# Side-chain swaps in a nanobody against a LIM domain protein

The target is a LIM zinc-binding domain-containing protein from Verrucomicrobiaceae. The site combines a helical stretch, neighbouring strands and several loops, and the binder is a 124-residue nanobody.

Target sequence: MSENSQPEPGVPIPREFHSEYEERPFQTCSRCGEALSTFASYQINKAFRKGECVFEYCFCEPCRDALLEEFSEESKANLMRHQNEHMRQDATSISACAFCGVKREVVPDQDFVITMLGAGLRMLDSLMICETCQLEMHELLSQKTRDVRRKFFEDLPGVPPDWEVWSPEEMEQHKHLKTTKTPDTKPVVKPTFTAKSDGRHQSEDGCMELIWAD

Starting nanobody: QVKLEESGGGSVQTGGSLRLTCAASGRILRSFAIGWFRQAPGKEREFVSGITRNGDYTGYADSVKGRFTISRDNAKNTVDLQMNSLKPEDTAIYYCAAMFGFSISPSESLIGYWGQGTQVTVSS

The predicted pose of the binder on its target:
Amino acid sequence: MSENSQPEPGVPIPREFHSEYEERPFQTCSRCGEALSTFASYQINKAFRKGECVFEYCFCEPCRDALLEEFSEESKANLMRHQNEHMRQDATSISACAFCGVKREVVPDQDFVITMLGAGLRMLDSLMICETCQLEMHELLSQKTRDVRRKFFEDLPGVPPDWEVWSPEEMEQHKHLKTTKTPDTKPVVKPTFTAKSDGRHQSEDGCMELIWAD
Amino acid sequence: QVKLEESGGGSVQTGGSLRLTCAASGRILRSFAIGWFRQAPGKEREFVSGITRNGDYTGYADSVKGRFTISRDNAKNTVDLQMNSLKPEDTAIYYCAAMFGFSISPSESLIGYWGQGTQVTVSS
Repeated sequence: MSENSQPEPGVPIPREFHSEYEERPFQTCSRCGEALSTFASYQINKAFRKGECVFEYCFCEPCRDALLEEFSEESKANLMRHQNEHMRQDATSISACAFCGVKREVVPDQDFVITMLGAGLRMLDSLMICETCQLEMHELLSQKTRDVRRKFFEDLPGVPPDWEVWSPEEMEQHKHLKTTKTPDTKPVVKPTFTAKSDGRHQSEDGCMELIWAD
Repeated sequence: QVKLEESGGGSVQTGGSLRLTCAASGRILRSFAIGWFRQAPGKEREFVSGITRNGDYTGYADSVKGRFTISRDNAKNTVDLQMNSLKPEDTAIYYCAAMFGFSISPSESLIGYWGQGTQVTVSS
């Protein structure tokens, strides 16, 4: 797919989308390792827990497409219907949830994800999905698609072992209990650069965010 | 159920122009990236062009770059493909498609909604 021949579209990539691990913009695909400059586009995703980035990755267009192609037809249809019915027409930034409109700045200690579409060194589009809307979208996924996502995250650079990462089931359990007793210590969650080792450091049960929105 | 409808097809001579329009039948397209695909007789369907949901990024197949322009009009809820300098090899049925996900993809397996198609014929 060829790029538009117009002058560089988009804006410079904001700091929110720089790699926490490399402390600079992403340069390679997290799945295949190839340089992003060799692809027409790429997608950056980051997950936040209590305001701190706990998980990040960048997919080149082919790797993103390959993951989405593994989703069950049921899940793809449900997600398409959900997007058609619920995505807000003004959902072009990370300042408010793309589905319900809750503003990121007014919901402290909330879990959320942000994503952007990139080309070259420019951001072309972005959105944010809040915790509530992520949980609703998670319920739209078939078990096959949930398994595909879990296996996919097992293969990415992991969250450090001392991070607290909850499965979707654990999130639902904690959601019902947290109003009466909140852990006094939040995890010190700061992404660190982790190369795969003999034993993989993975967030095996920790994906509580849906990262299929492109 | 979302239905996409193409219009604007027809016959032209080599070097001519046509403008195709994709509209949603009773539905709004603004939530999706939109692509145009085409299928010539006896060939597989191929990607032609795509546009992101906000319109800020467009993509083109190499065979049409510089000759075709994709655009969207949010007030009309339409996506157009302006085709200039048409060649006989552009003869095909042209389909608009709403893409699964956030971004433009040339892969047909990532298309969630297809239009019915409109014929474009370019004579020598």

Residues are numbered sequentially along each chain, without an antibody numbering scheme. All structures and binding outcomes here are computed, and none has been measured. Each mutant is made from, and compared with, the best design so far, called the template. Swaps are always in the binder.

## Asp56Asn

If Asp56Asn is made, predicted binding is better. In CDR2, the aspartate only grazes the target's Pro9 and Leu124. Asparagine packs on Leu124 and hydrogen-bonds to its backbone. A neutral amide plausibly settles against this hydrophobic residue more easily than a charged carboxylate. The mutant becomes the template.

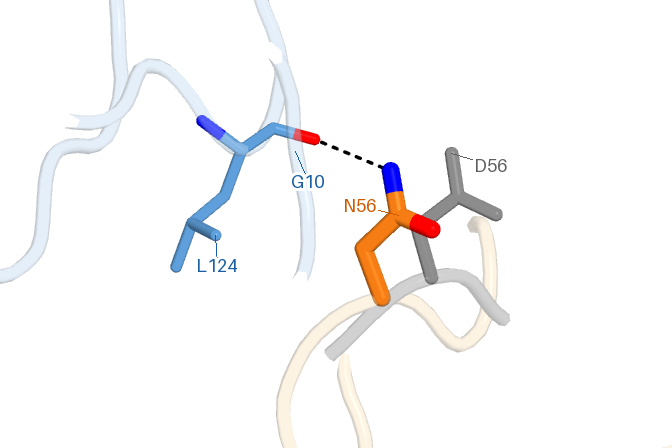
Asp56Asn near Gly10 and Leu124, with the old side chain gray, the new one orange and target residues blue. The close-ups each come from a single predicted structure, whose polar contacts are dashed; the text follows the consensus of the predictions, so the two can differ.

## Tyr57His and Phe102Arg

Tyr57His with Phe102Arg leaves the nanobody a far weaker predicted binder. In CDR2, histidine keeps the tyrosine's packing on the target's Leu124 but loses Ala119 and a hydrogen bond to the Ala40 backbone. In CDR3, Phe102 lies across the target's Thr115, Met116, Leu117, Asp125 and Leu127. Arginine hydrogen-bonds to Thr115 and packs on Leu127 and Asp214, giving up the rest, and the pose shifts. A charge on this largely hydrophobic strand surface is a likely cost, though the swaps are not separated.

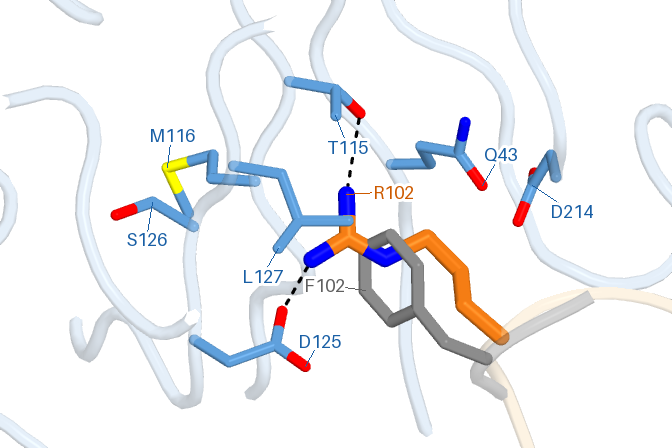
Phe102Arg with target residues including Thr115, Met116, Leu127 and Asp214.

## Ser105Asn

Of the two, the template and the Ser105Asn mutant, the template is predicted to bind better. The CDR3 serine hydrogen-bonds to the target's helical Asp65, whereas asparagine merely brushes Glu61. Binder residues Asn56, Phe100 and Ser103 also lose contacts, while Arg53 and Tyr57 gain some packing. The short hydroxyl seems to meet Asp65 at a distance that does not suit the longer amide.

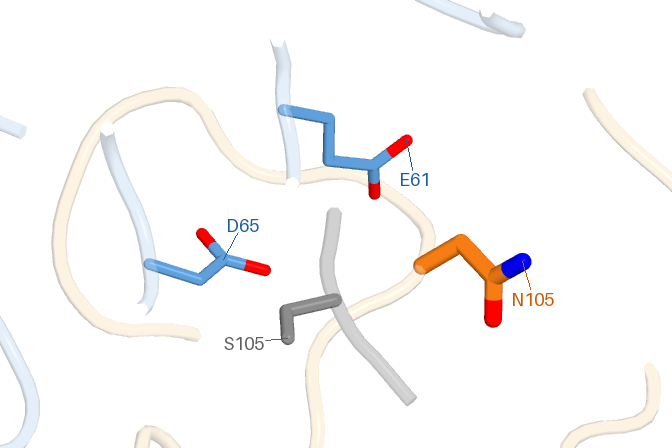
Ser105Asn beside the target's Glu61 and Asp65.

## Phe32Tyr and Asn56Gly

Phe32Tyr with Asn56Gly is a predicted regression from the template. In CDR1, tyrosine retains the phenylalanine's packing on the target's Met80, Gln83 and Asn84, and adds hydrogen bonds to the Met80 and Asn84 backbone. Glycine gives up the asparagine's packing and hydrogen bond at Leu124. That loss may outweigh the gain, or the new hydroxyl may be costly to bury; the pair cannot tell us which.

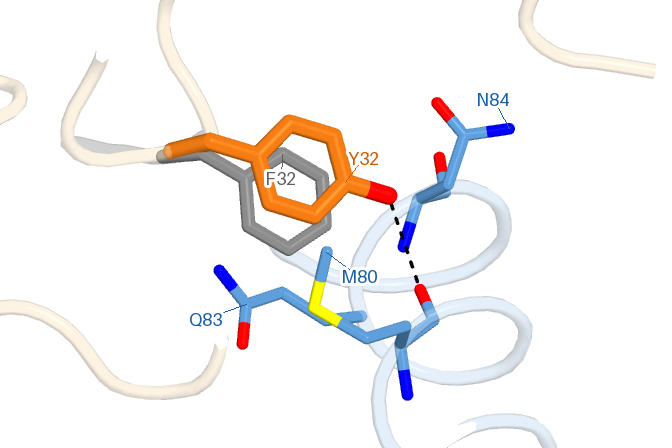
Phe32Tyr with the target's Met80, Gln83 and Asn84.

## Ala33Pro and Tyr57Gly

In silico, Ala33Pro with Tyr57Gly should raise affinity. Position 33 in CDR1 has no steady target contact before or after. Glycine sheds the tyrosine's contacts with the target's Ala40 and Ala119 and only skims Leu124. Elsewhere, the binder's Ile28 gains packing on Asn84, its Asn54 bonds to Asp125, and its Ser103 trades packing on Leu117 for a bond to Gln43. The gain looks indirect, perhaps because proline stiffens CDR1 or glycine lets CDR2 settle. Both swaps enter the template.

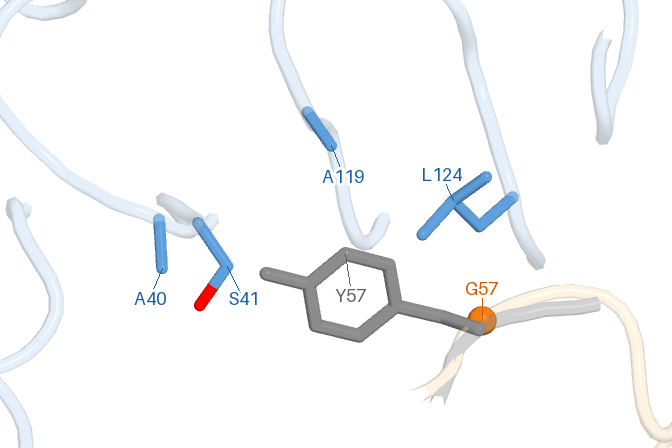
Tyr57Gly with the target's Ala40, Ser41, Ala119 and Leu124.

## Gly101Ser

Computationally, the Gly101Ser mutant binds comparably to the template. The CDR3 glycine makes a backbone hydrogen bond to the target's Gln83, while serine bonds to Arg64 instead. The binder's Ser103 loses its bond to Gln43, and its Arg27 rearranges around Asn84 and His86. These polar exchanges appear to cancel, and glycine stays.

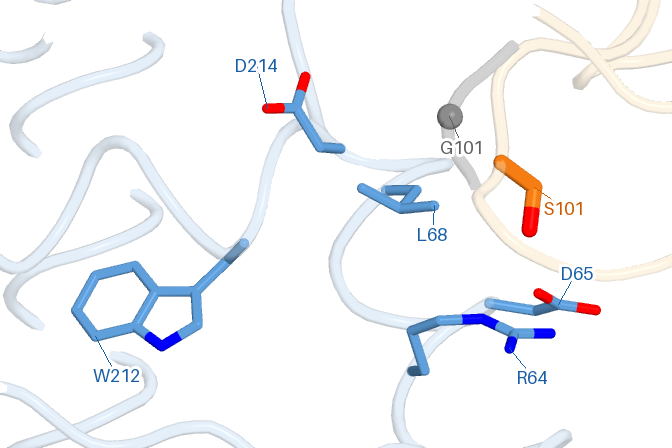
Gly101Ser with target residues including Arg64, Asp65 and Leu68.

## Asn56Val

If Asn56Val is made, predicted binding is about the same. Valine cannot make the asparagine's hydrogen bond to the target's Leu124 backbone, but it packs on both Leu124 and Pro9. The bond is therefore replaceable. An uncharged side chain able to pack here would account for asparagine and valine alike. The template keeps asparagine.

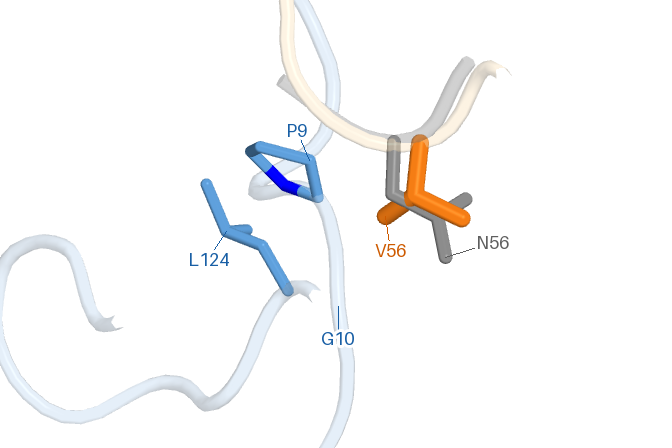
Asn56Val with the target's Pro9, Gly10 and Leu124.

## Ser31Tyr and Ser105Asp

Ser31Tyr with Ser105Asp leaves the nanobody a much weaker binder in the prediction. In CDR1, tyrosine keeps the backbone hydrogen bond to the target's Gln83 and adds packing on Arg88 and Gln89. Aspartate loses the serine's bond to Asp65 and puts a negative charge near the target's Glu61. Some contacts form elsewhere, but the binder's Asn54 lets go of Asp125. Repulsion from the acidic helix is the likeliest explanation, although the tyrosine may contribute.

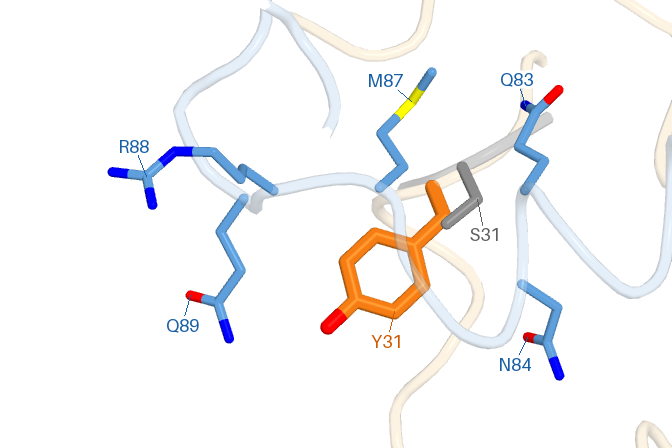
Ser31Tyr with target residues including Gln83, Arg88 and Gln89.

## Arg30Leu

Between the template and the Arg30Leu mutant, neither is predicted to be the better binder. Both side chains pack on the target's loop residue Gln89, and the mutant loses only the binder's Ile28 contact with Asn84. This CDR1 position seems to supply packing with no need for charge. Arginine stays.

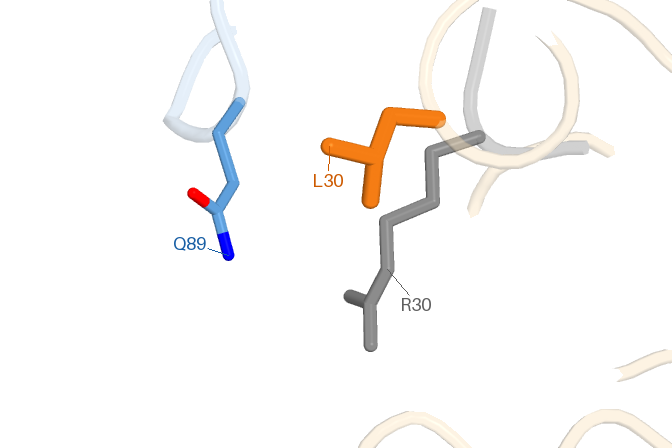
Arg30Leu beside the target's Gln89.

## Phe32Val and Phe100Val

Phe32Val with Phe100Val is a large predicted step down from the template. Phe32 covers the target's Met80, Gln83 and Asn84, while Phe100 in CDR3 packs on Leu68, Phe71, Lys76, Leu79 and Met80. With valines, the model cannot place the binder reliably, so no new contacts can be read. Valine is hydrophobic but probably too short to replace these rings, though their separate shares are unknown.

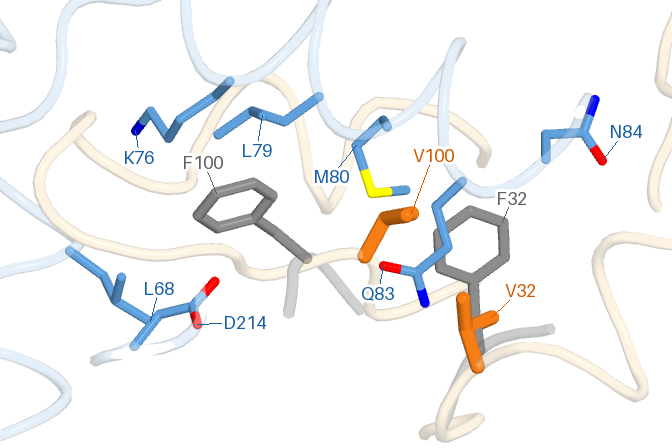
Phe100Val and Phe32Val laid onto the earlier design's pose, with target residues including Leu68, Leu79, Met80 and Gln83.

## Ile28Val and Ser31Val

In silico, Ile28Val with Ser31Val should increase affinity. Shortening position 28 in CDR1 leaves it only faint contact with the target's Asn84. Val31 keeps the backbone hydrogen bond to Gln83 and adds packing on Met87 and Gln89. The binder's Asn54 and Pro106 also gain packing, on Thr92 and Glu61 respectively. A compact hydrophobic group against Met87 is a plausible source of the gain, but neither swap is isolated. Both join the template.

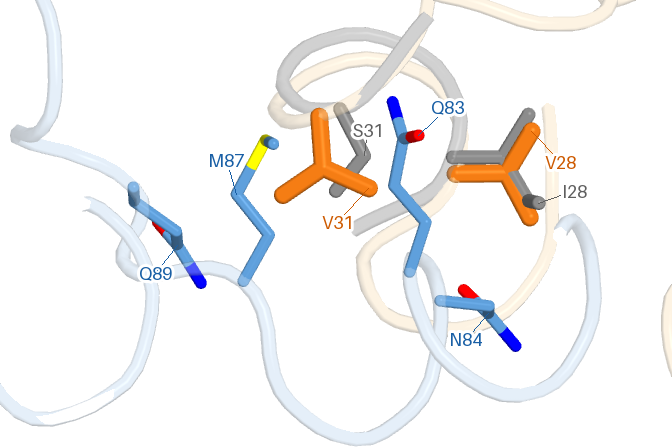
Ser31Val and Ile28Val with the target's Gln83, Asn84, Met87 and Gln89.

## Val31Ala and Phe102Trp

Computationally, the mutant carrying Val31Ala and Phe102Trp binds less well than the template. Alanine keeps the target's Gln83 and Met87 but no longer reaches Gln89. Tryptophan covers much the same strand surface as phenylalanine, exchanging Gln43 for Ser126. The binder's Ser103 and Ser105 gain bonds to Glu61, while its Arg53 loses Met87 and Ser126 and its Asn54 loses Thr92. The larger ring may displace CDR2, or the smaller alanine may loosen the packing.

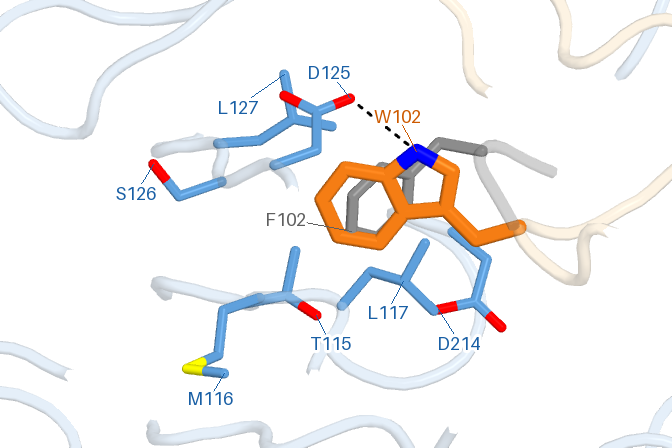
Phe102Trp with target residues including Met116, Leu117, Ser126 and Leu127.

## Phe32Ala and Ser109Thr

If Phe32Ala and Ser109Thr are made together, predicted binding is far poorer. Neither new residue holds a steady contact. Position 32 loses the target's Met80, Gln83 and Asn84, and position 109 in CDR3 loses hydrogen bonds to Glu69 and Lys76. The pose shifts, and the binder's Phe100 slips off Phe71 and Leu79. Removing the ring is the more drastic change and a likely cause, but threonine's extra methyl cannot be cleared.

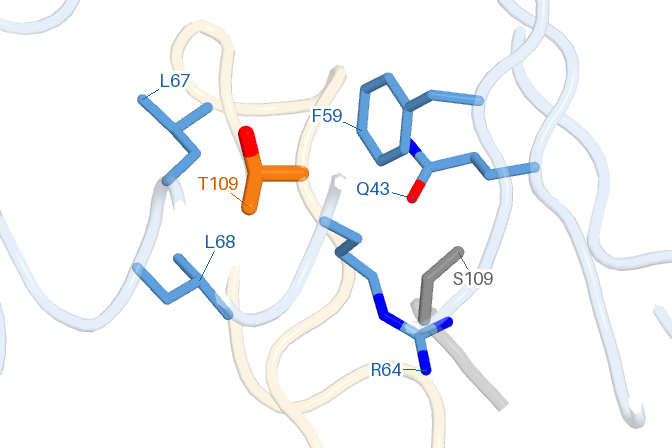
Ser109Thr, with the old binder laid onto the new pose, and target residues including Arg64, Leu67 and Leu68.

## Ser103Ile

Ser103Ile leaves the nanobody an equally good predicted binder. The CDR3 serine hydrogen-bonds to the target's Gln43 and Arg64 and packs on Arg64; isoleucine keeps only the packing. The binder's Phe100 also loses Phe71, and its Ser109 loses Glu69. The contacts do not explain why this costs nothing, though hydrophobic burial may compensate. Serine stays.

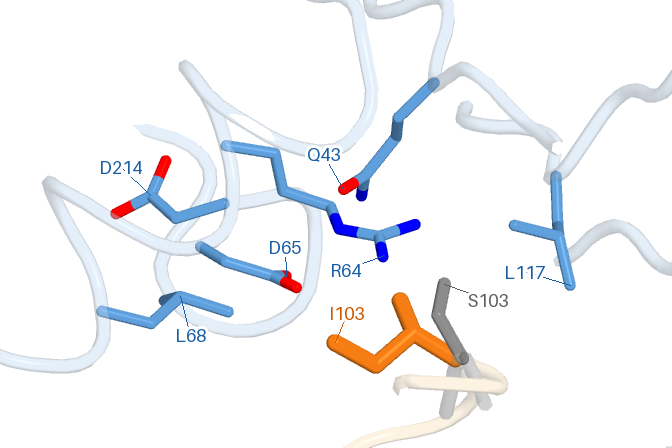
Ser103Ile with target residues including Gln43, Arg64 and Leu117.

## Arg30Lys and Ser107Asn

Of the two, the template and the Arg30Lys/Ser107Asn mutant, neither has a predicted advantage. Lysine still packs on the target's Gln89, and asparagine in CDR3 still hydrogen-bonds to Glu69. Each swap preserves its local role, which may explain the tie despite lost contacts at the binder's Asn54, Phe100 and Ile104. Neither is kept.

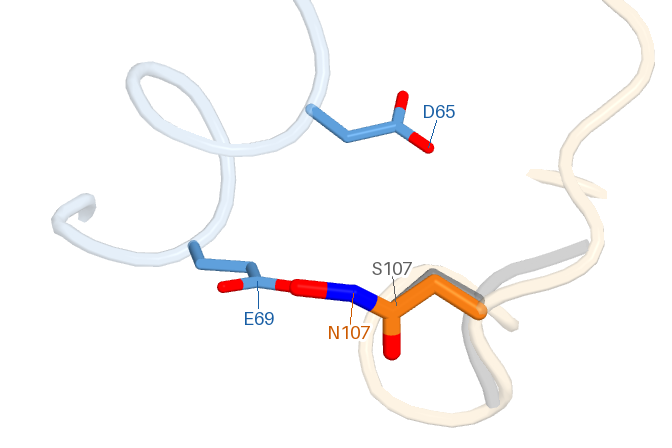
Ser107Asn with the target's Asp65 and Glu69.

## Phe100Glu and Ser109Tyr

Phe100Glu with Ser109Tyr is a regression from the template in predicted binding. Glutamate still packs on the target's Lys76 and Met80 but abandons Leu68, Phe71 and Leu79. Tyrosine keeps the backbone bond to Lys76 and loses the bond to Glu69. Since that bond also disappears in the Ser103Ile mutant without a net penalty, a carboxylate on the hydrophobic patch is the stronger suspect, though not an isolated one.

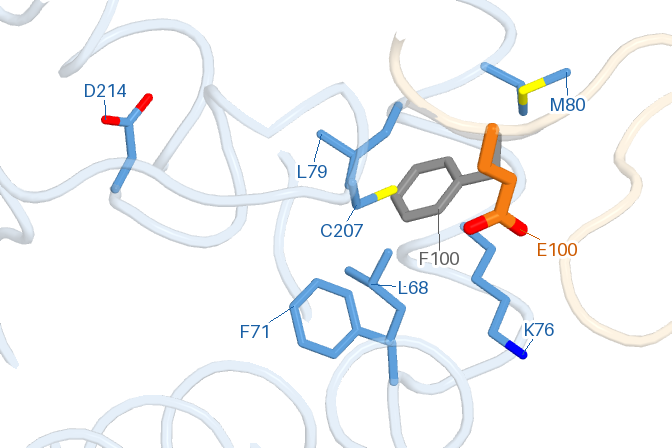
Phe100Glu with target residues including Leu68, Phe71, Lys76, Leu79 and Met80.

## The final design

The best design carries Ile28Val, Ser31Val, Ala33Pro, Asp56Asn and Tyr57Gly, with CDR3 unchanged. It is predicted to bind far better than the starting nanobody, with a confidently modelled interface.

Final sequence: QVKLEESGGGSVQTGGSLRLTCAASGRVLRVFPIGWFRQAPGKEREFVSGITRNGNGTGYADSVKGRFTISRDNAKNTVDLQMNSLKPEDTAIYYCAAMFGFSISPSESLIGYWGQGTQVTVSS

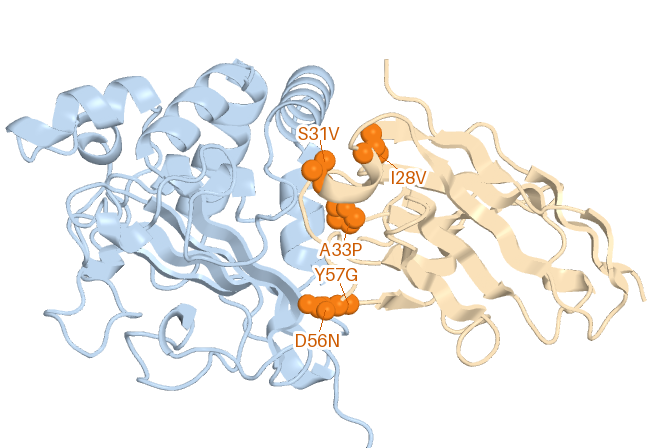
The final complex, with the target pale blue, the binder pale orange and side chains that differ from the start as orange spheres.

## What this target wants

The predictions favor phenylalanine at binder positions 32, 100 and 102. The first two cover the target's helical surface around Leu68, Leu79 and Met80, and the third covers the strands around Met116, Leu117 and Leu127. Every mutant altering one of these rings fares worse, although each also carries a second swap.

Along the target's acidic Glu61, Asp65 and Glu69, the models favor neutral hydrogen-bond donors: serine at binder position 105, serine or asparagine at 107, and serine retained at 109. In CDR2, the binder's Arg53 forms a salt bridge to Asp125 and its Asn54 bonds to the same residue, though neither is tested by a swap.

At the edges, the predictions favor valine at binder position 31 against the target's Met87 and Gln89, and an uncharged packing residue at 56. Val28 is supported only alongside Val31, and Pro33 and Gly57 only as a pair. Positions 30, 101 and 103 tolerate the swaps tried without predicted gain.

The models argue against shrinking or charging the aromatic anchors, lengthening Ser105 and placing negative charge beside the acidic helix. An added hydrogen bond is not, by itself, a reason to expect tighter binding.